The starting design is an antibody Fv, a pair of heavy and light variable domains, modelled against an ASCH domain-containing protein from Pseudomonadota.

Target sequence: MAVFFAKAISKDEASDAIVVSFGREWLKKIKEKEVSLVIRRRAPVKIEPRLMYMHFNYPYGAICARAKIESLEKISLNTALENAEQLSLTKEEISQYFGVLDDIYCYKVSGIVFSKKPITTSEFNSRLKYHPPQSFIVLSIKATIVLNEMWADVAAKAELYRD

Starting design: VH: EVQLVQSGAEVKKPGSSVKVSCKASGYIFRGYDINWVRQAPGQGLEWMGEIKTYDGETFYAQKFQGRVTITADKSTSTAYMELSSLRSEDTAVYYCARPNIVLAFLGALVYWGQGTTVTVSS VL: DIQMTQSPSSLSASVGDRVTITCRISENIKNYLAWYQQKPGKAPKLLIYAASKLADGVPSRFSGSGSGTDFTLTISSLQPEDFATYYCQHGRKTPLTFGQGTKLEIK

Co-folded model of the target and the binder:
Amino acid sequence: MAVFFAKAISKDEASDAIVVSFGREWLKKIKEKEVSLVIRRRAPVKIEPRLMYMHFNYPYGAICARAKIESLEKISLNTALENAEQLSLTKEEISQYFGVLDDIYCYKVSGIVFSKKPITTSEFNSRLKYHPPQSFIVLSIKATIVLNEMWADVAAKAELYRD
Amino acid sequence: EVQLVQSGAEVKKPGSSVKVSCKASGYIFRGYDINWVRQAPGQGLEWMGEIKTYDGETFYAQKFQGRVTITADKSTSTAYMELSSLRSEDTAVYYCARPNIVLAFLGALVYWGQGTTVTVSS
Amino acid sequence: DIQMTQSPSSLSASVGDRVTITCRISENIKNYLAWYQQKPGKAPKLLIYAASKLADGVPSRFSGSGSGTDFTLTISSLQPEDFATYYCQHGRKTPLTFGQGTKLEIK
Repeated sequence: MAVFFAKAISKDEASDAIVVSFGREWLKKIKEKEVSLVIRRRAPVKIEPRLMYMHFNYPYGAICARAKIESLEKISLNTALENAEQLSLTKEEISQYFGVLDDIYCYKVSGIVFSKKPITTSEFNSRLKYHPPQSFIVLSIKATIVLNEMWADVAAKAELYRD
Repeated sequence: EVQLVQSGAEVKKPGSSVKVSCKASGYIFRGYDINWVRQAPGQGLEWMGEIKTYDGETFYAQKFQGRVTITADKSTSTAYMELSSLRSEDTAVYYCARPNIVLAFLGALVYWGQGTTVTVSS
Repeated sequence: DIQMTQSPSSLSASVGDRVTITCRISENIKNYLAWYQQKPGKAPKLLIYAASKLADGVPSRFSGSGSGTDFTLTISSLQPEDFATYYCQHGRKTPLTFGQGTKLEIK
């Protein structure tokens, strides 16, 4: 006899928080300019992300910011190239990163908050067995709870970096 | 691929109300301005209003203020336009439309529904 | 409200012709102008946004120019499928408004 399985929410289930990796130059760029659009080759397909933790690559190797995700949509390479300034990129940067791809995933983000202290990979590993993503990672509910707690300890007040 | 599919044609009497639905499919619905544009027979395009689906803020053309209500249901990815106190002059095709994520600040409408014909007659 | 005036209101042209349609606006809207094509019984289709940028899938014979208050849509070599009504639209602020339309007919 087949047994009916009732699904329960566990701490290992995917949450609506993601970590997205950025090159080193983006920390300064985001601090100096109101960035609202973030483009990537890939995006989550099974969940609707609502919170983006922003990881900055070497030399930082750390989460230094987070933002609310307002929306996520595919755009064409042509749309990206024609609107490079609004994406805070050059046409050359878009061409080099996305090549001949026809579709690009675009996040609209808001309310970027910078941490007072970075949350480093070693701090992650002291609490969770996570590695920095190559592009993005969807956090489990357990990992989100832990990261939210670490974030509360290090968040700068929003007023410092919007300008 | 983003698609906007509208509810079917309606025949209404003067003084009644009509509620047209616009269901979005494709990637994520919740972040974009849904605009409503109508076109009377043989006439041009007329913008009625918009809703910002992020926070639900609405903006209406003055001509429709007080008669139009635009709403959205994020759980079903559906926007609605309700027009009350219908007159024969409200006979038109009603479109929903939205920008893509990059073009929202320009107000350029990329995706259009198929249109809903509303006929107001005695 | 921002007033938008298209010229001409209608136009007859032959396949292969160069066609120019203008849109004049009552105040400076920078480059917040879009052009749409509409065929009978169909929804409008975005052709040009930001005054001069070509929308996806639009043939390169379409181009837009202008800024501020005077804008132009050009079709460099008219094709049979280009016979339609054309609308300009500003997105500078709410309310959005459309021009009255230009009907392009085959001669």

Heavy-chain residues carry the prefix H:, light-chain residues L:, and target residues none. Numbering runs sequentially along each chain. All structures and changes in binding here are computed, not measured.

CDR-H1 lies along a target strand and a neighbouring loop, with H:I28 against L72 and H:R30 forming a salt bridge to E48. From CDR-H3, H:R98 pairs with E73, H:I101 rests across the strands, and H:V102 and H:F105 reach the helical region around N83 and Q86. The light chain meets the same region through L:Y49 and CDR-L2. Each round mutates the best design so far, called the reference.

Would you expect L:D56F, in CDR-L2, to help this binder engage the target?

Result: No, it should hinder engagement severely. L:D56 hydrogen-bonds to S76 and N78, where a strand gives way to a helix. Phenylalanine cannot make those bonds, which may be why the variant has no reliable pose.

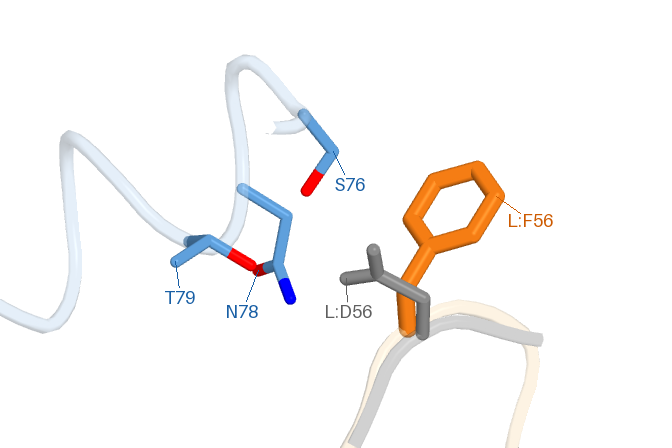
L:D56F is overlaid on the reference pose near S76, N78 and T79, with the old side chain gray, the new one orange and target residues blue. The close-ups each come from a single predicted structure, whose polar contacts are dashed; the discussion ignores those that don't recur across predictions.

Is L:D56Q likely to strengthen binding?

Result: No, it is predicted to weaken it greatly. Glutamine can hydrogen-bond, but it is longer than aspartate and uncharged. The binder's placement becomes uncertain, suggesting that polarity alone does not satisfy S76 and N78.

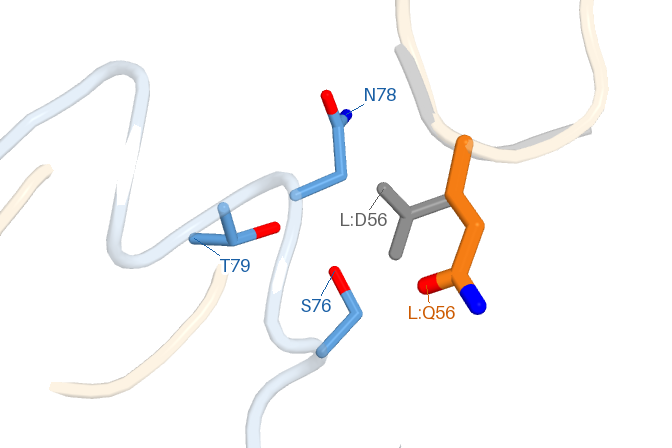
L:D56Q is overlaid on the reference pose beside S76, N78 and T79.

Could H:Y111R, in CDR-H3, give the binder a tighter hold on the target?

Result: No, the modelled hold is far looser. H:Y111 only grazes E73. Arginine might seem a natural partner for that acid, but no trustworthy pose emerges. So slight a contact does not explain the loss; perhaps the tyrosine supports its own loop.

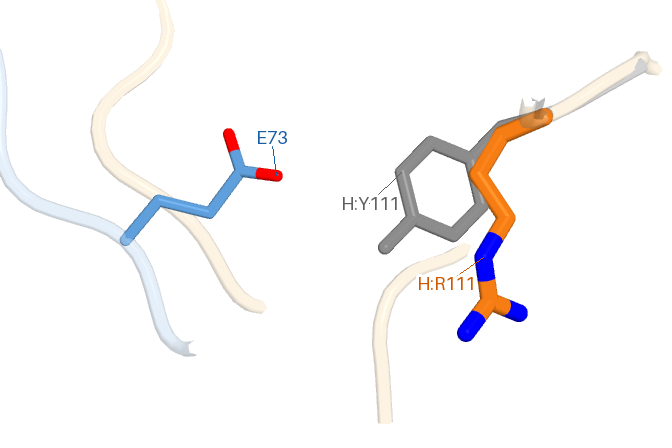
H:Y111R is shown near E73, laid onto the reference pose.

Would H:G31S together with L:D56N help or hurt the interaction?

Result: Hurt, and badly, by prediction. H:G31 lightly brushes E70 and S71, leaving perhaps little room for a side chain. Asparagine keeps the size of L:D56 but drops its charge. The pose is unresolved, and either mutation could be responsible.

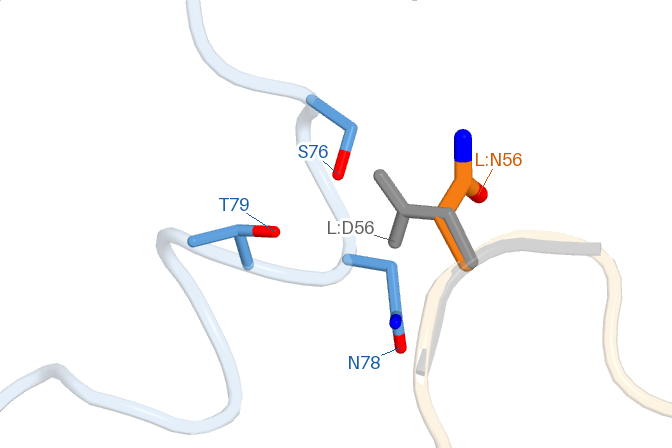
L:D56N is laid onto the reference pose near S76, N78 and T79.

Would you expect H:N100T with H:Y111H to improve engagement?

Result: No, engagement should suffer greatly. Both original CDR-H3 residues skim E73, and H:N100 also skims T79. The variant cannot be placed with confidence, and these marginal contacts do not reveal why.

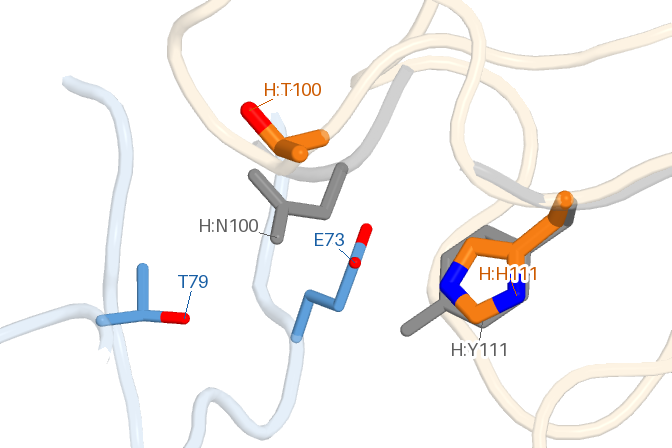
H:N100T and H:Y111H are overlaid on the reference pose near E73 and T79.

Is H:F105I with H:Y111L likely to strengthen binding?

Result: No, predicted binding is much weaker, with no dependable pose. Both mutations replace a ring with a branched aliphatic side chain. H:F105 lies against Q86, and its flat face may matter there, though the pair cannot be separated.

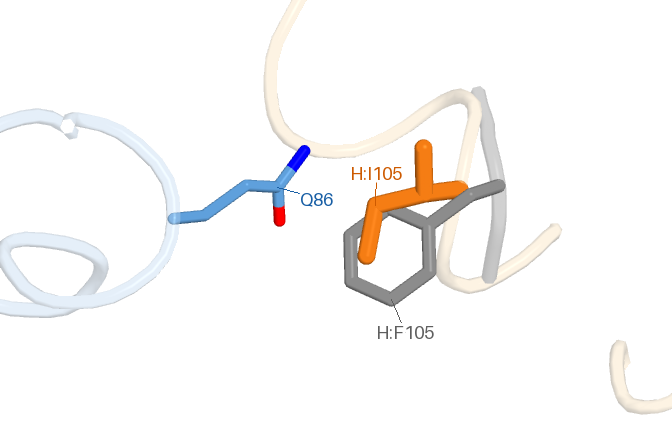
H:F105I is overlaid on the reference pose beside Q86.

Could L:D56Y give the binder a tighter hold?

Result: No, a far looser hold is expected. Tyrosine offers a hydroxyl, but at the end of a bulky ring, and again no clear pose is found. Taken together, the substitutions here suggest that S76 and N78 suit a short, negatively charged hydrogen-bond acceptor.

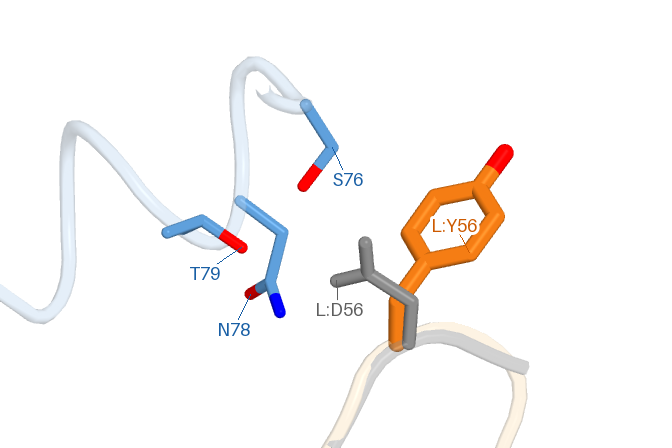
L:D56Y is laid onto the reference pose beside S76, N78 and T79.

Would H:F29Q in CDR-H1, with H:Y54F in CDR-H2, help or hurt the interaction?

Result: Help, according to the prediction. Neither original residue touches the target consistently. Now H:Q29 brushes E48, S71 and L72, while H:F54 lies against K68 and E70, whose side-chain carbons can support a ring. H:Y32 loses its hydrogen bond and packing with S71. The new contacts seem to outweigh that loss, though neither mutation can be credited alone. This variant becomes the reference.

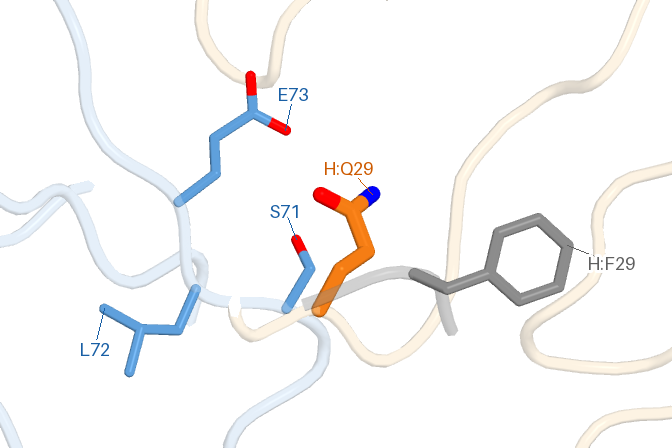
H:F29Q is shown near S71, L72 and E73, with the old binder laid onto the new pose.

Would you expect H:Q29R to help the binder engage the target?

Result: Yes, it should help. Where glutamine made only glancing contact, arginine hydrogen-bonds to the backbone of V45 and I47, packs against E48 and L72, and pairs backbone to backbone with L72. Its neighbour H:R30 gains a backbone hydrogen bond to E48 and packing against P49 and E70. A long hydrogen-bond donor plausibly suits the exposed backbone of this loop. H:R29 joins H:F54 in the new reference.

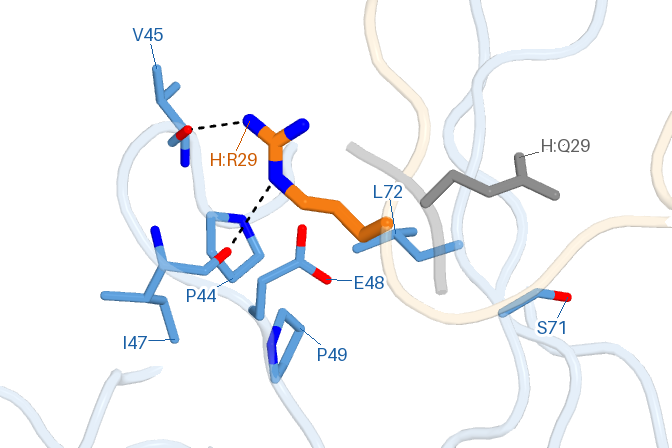
H:Q29R is shown among P44, V45, I47, E48, P49, S71 and L72.

Is H:R29I likely to strengthen binding?

Result: No, it is predicted to weaken it. Isoleucine keeps the packing and the backbone pairing with L72, but loses the bonds to V45 and I47. H:R30 gives up its recent gains while forming a salt bridge to E48 and a bond to the E70 backbone, and H:Y32 bonds to K108. A purely nonpolar side chain may suit this spot less well. H:R29 stays.

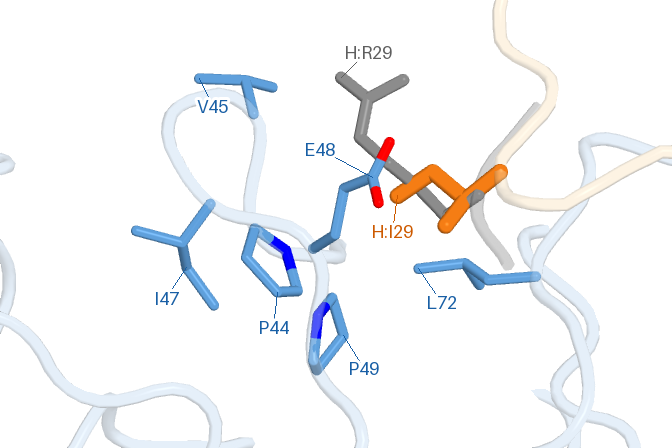
H:R29I is shown among P44, V45, I47, E48, P49 and L72.

Could H:Y27N with H:Y111M tighten the hold?

Result: No, the computed hold is much looser. In the reference, H:Y27 hydrogen-bonds to the P44 backbone and nestles against P44, L72, E73, K74 and Y105. Asparagine keeps only K74, and new packing of H:I28 against E73 does not compensate. H:M111 grazes E73 as tyrosine did. The lost ring at H:27 is the more visible cause, though it is not isolated.

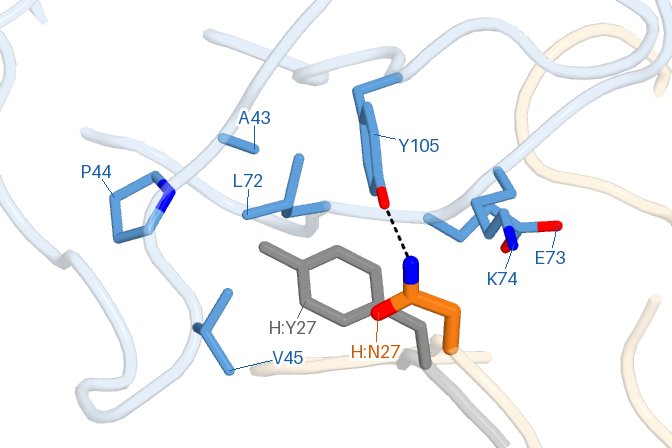
H:Y27N is shown with A43, P44, V45, L72, E73, K74 and Y105.

Would H:R30Q with H:N100F help or hurt?

Result: Hurt, by a large predicted margin. H:R30 spans the loop and strand, from E48 to S71, despite sitting near the like charge of R50. Glutamine only bonds to the P49 backbone and packs against R50. H:F100 and L:D56 gain contact with T79, but H:V102 loses T79 and Q86, H:R29 loses its bond to I47, and H:K74 approaches R50. Both heavy-chain loops appear disturbed.

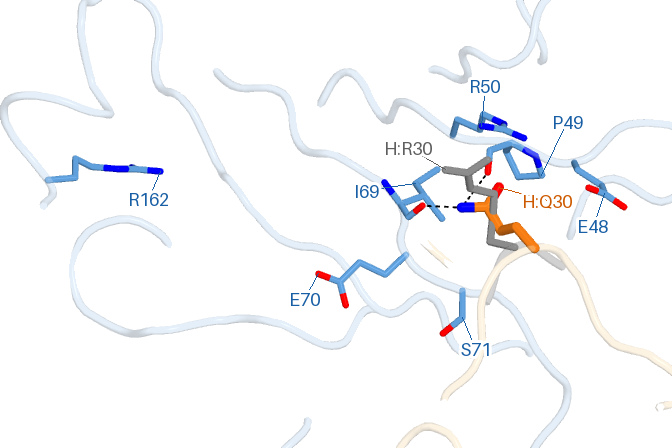
H:R30Q is shown with E48, P49, R50, I69, E70, S71 and R162.

Would you expect H:N100F alone to help engagement?

Result: No, it should hinder it greatly, and no convincing pose remains. This mutation is therefore enough for a large loss, which leaves the cost of H:R30Q unknown. H:N100 scarcely meets E73 and T79, so its role may lie in shaping CDR-H3.

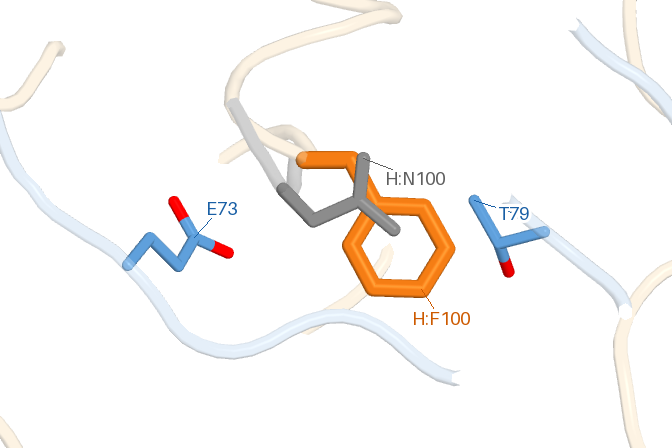
H:N100F is overlaid on the reference pose near E73 and T79.

Is H:Y27V with H:I101Y likely to strengthen binding?

Result: No, the prediction is far weaker binding, without a settled pose. Valine removes the H:Y27 ring and hydroxyl. Tyrosine adds bulk where H:I101 fits against S71, E73, C106, Y107 and K108. Either could disrupt a closely packed site.

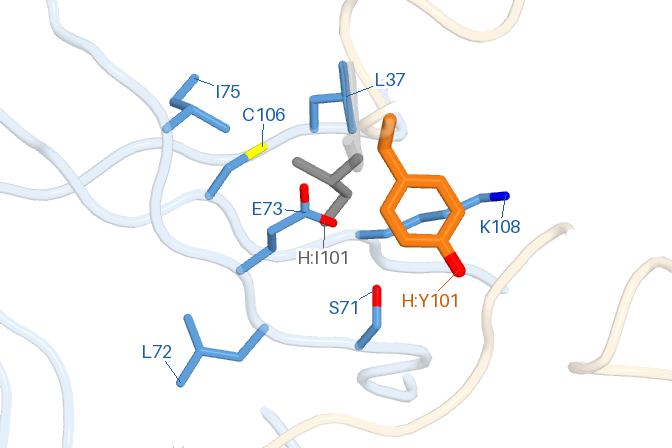
H:I101Y is laid onto the reference pose among L37, S71, L72, E73, I75, C106 and K108.

Could H:R29T with L:I29K, in CDR-L1, give a tighter hold?

Result: No, the predicted hold stays similar, and the reference is kept. Threonine packs against E48, S71 and L72 and hydrogen-bonds to the L72 backbone. H:R30 gains a salt bridge to E48 but leaves P49, and H:Y27 loses packing with E73 and K74. L:29 makes no lasting target contact in either form. The arginine's bonds to V45 and I47 thus seem dispensable when another polar residue fits, although the light-chain mutation could contribute indirectly.

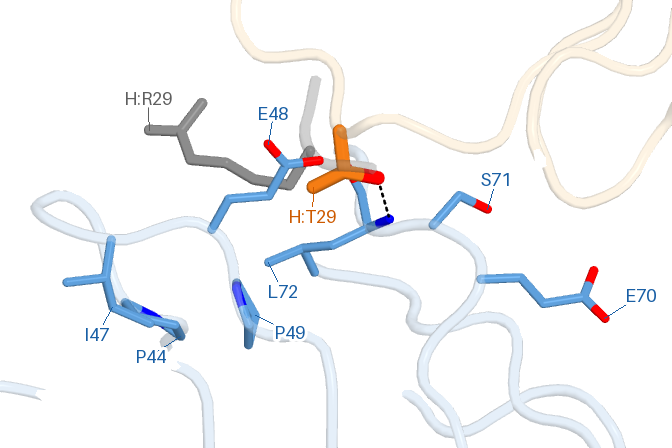
H:R29T is shown among P44, I47, E48, P49, E70, S71 and L72.

Would H:N100K with H:V102A help or hurt?

Result: Hurt, heavily, in the model. H:V102 packs against I75, T79 and N83, with a backbone hydrogen bond to Q86. The variant adopts a different pose, with H:A102 at N148 and E149 and H:K100 making no stable contact. Trimming the valine may remove an anchor, but the lysine could also be responsible.

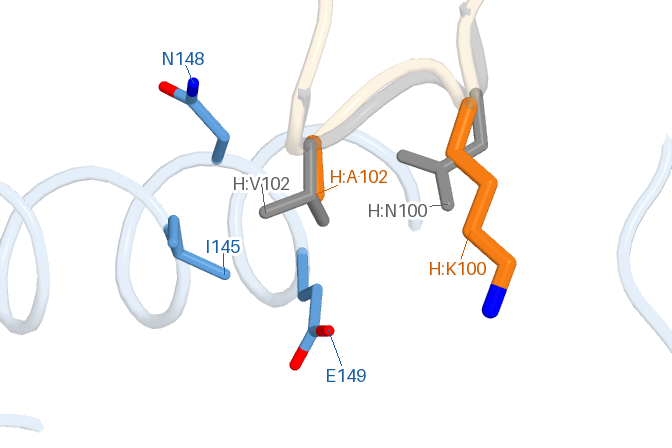
H:V102A and H:N100K are shown with I145, N148 and E149, the old binder laid onto the new pose.

The best design overall carries H:F29R and H:Y54F. It is predicted to bind far better than the start, and its modelled interface is moderately confident.

Final design: VH: EVQLVQSGAEVKKPGSSVKVSCKASGYIRRGYDINWVRQAPGQGLEWMGEIKTFDGETFYAQKFQGRVTITADKSTSTAYMELSSLRSEDTAVYYCARPNIVLAFLGALVYWGQGTTVTVSS VL: DIQMTQSPSSLSASVGDRVTITCRISENIKNYLAWYQQKPGKAPKLLIYAASKLADGVPSRFSGSGSGTDFTLTISSLQPEDFATYYCQHGRKTPLTFGQGTKLEIK

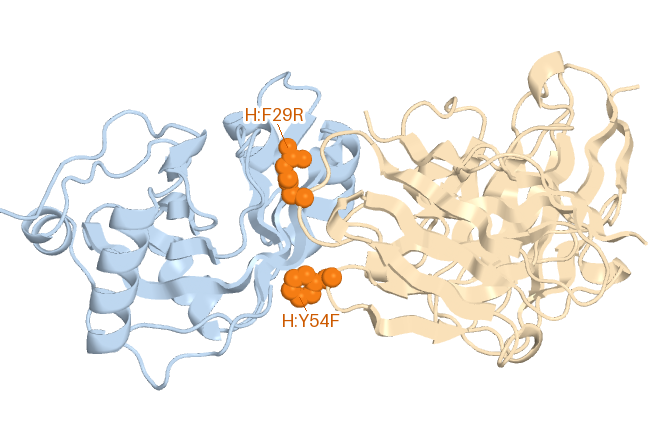
The final complex shows the target in pale blue, the binder in pale orange and the side chains that differ from the start as orange spheres.

The predictions favor a CDR-H1 fitted closely to the P44–R50 loop and the strand around L72. That means a tyrosine ring at H:27, the reach of H:R30, and a polar residue at H:29, where arginine is preferred to glutamine or isoleucine and threonine appears comparable. H:F54 adds a ring against K68 and E70, though its separate benefit is untested.

They also favor leaving CDR-H3 intact, with H:R98 paired to E73, compact hydrophobic residues at H:101 and H:102, and H:F105 against Q86. On the light chain, L:D56 supplies a short acid for S76 and N78, while L:Y49 and L:K53 hydrogen-bond to the helix. The changes to avoid are neutral or bulky replacements at L:56 and substitutions at H:N100 or H:Y111: despite their slight target contact, every variant that alters either is predicted to bind far more weakly.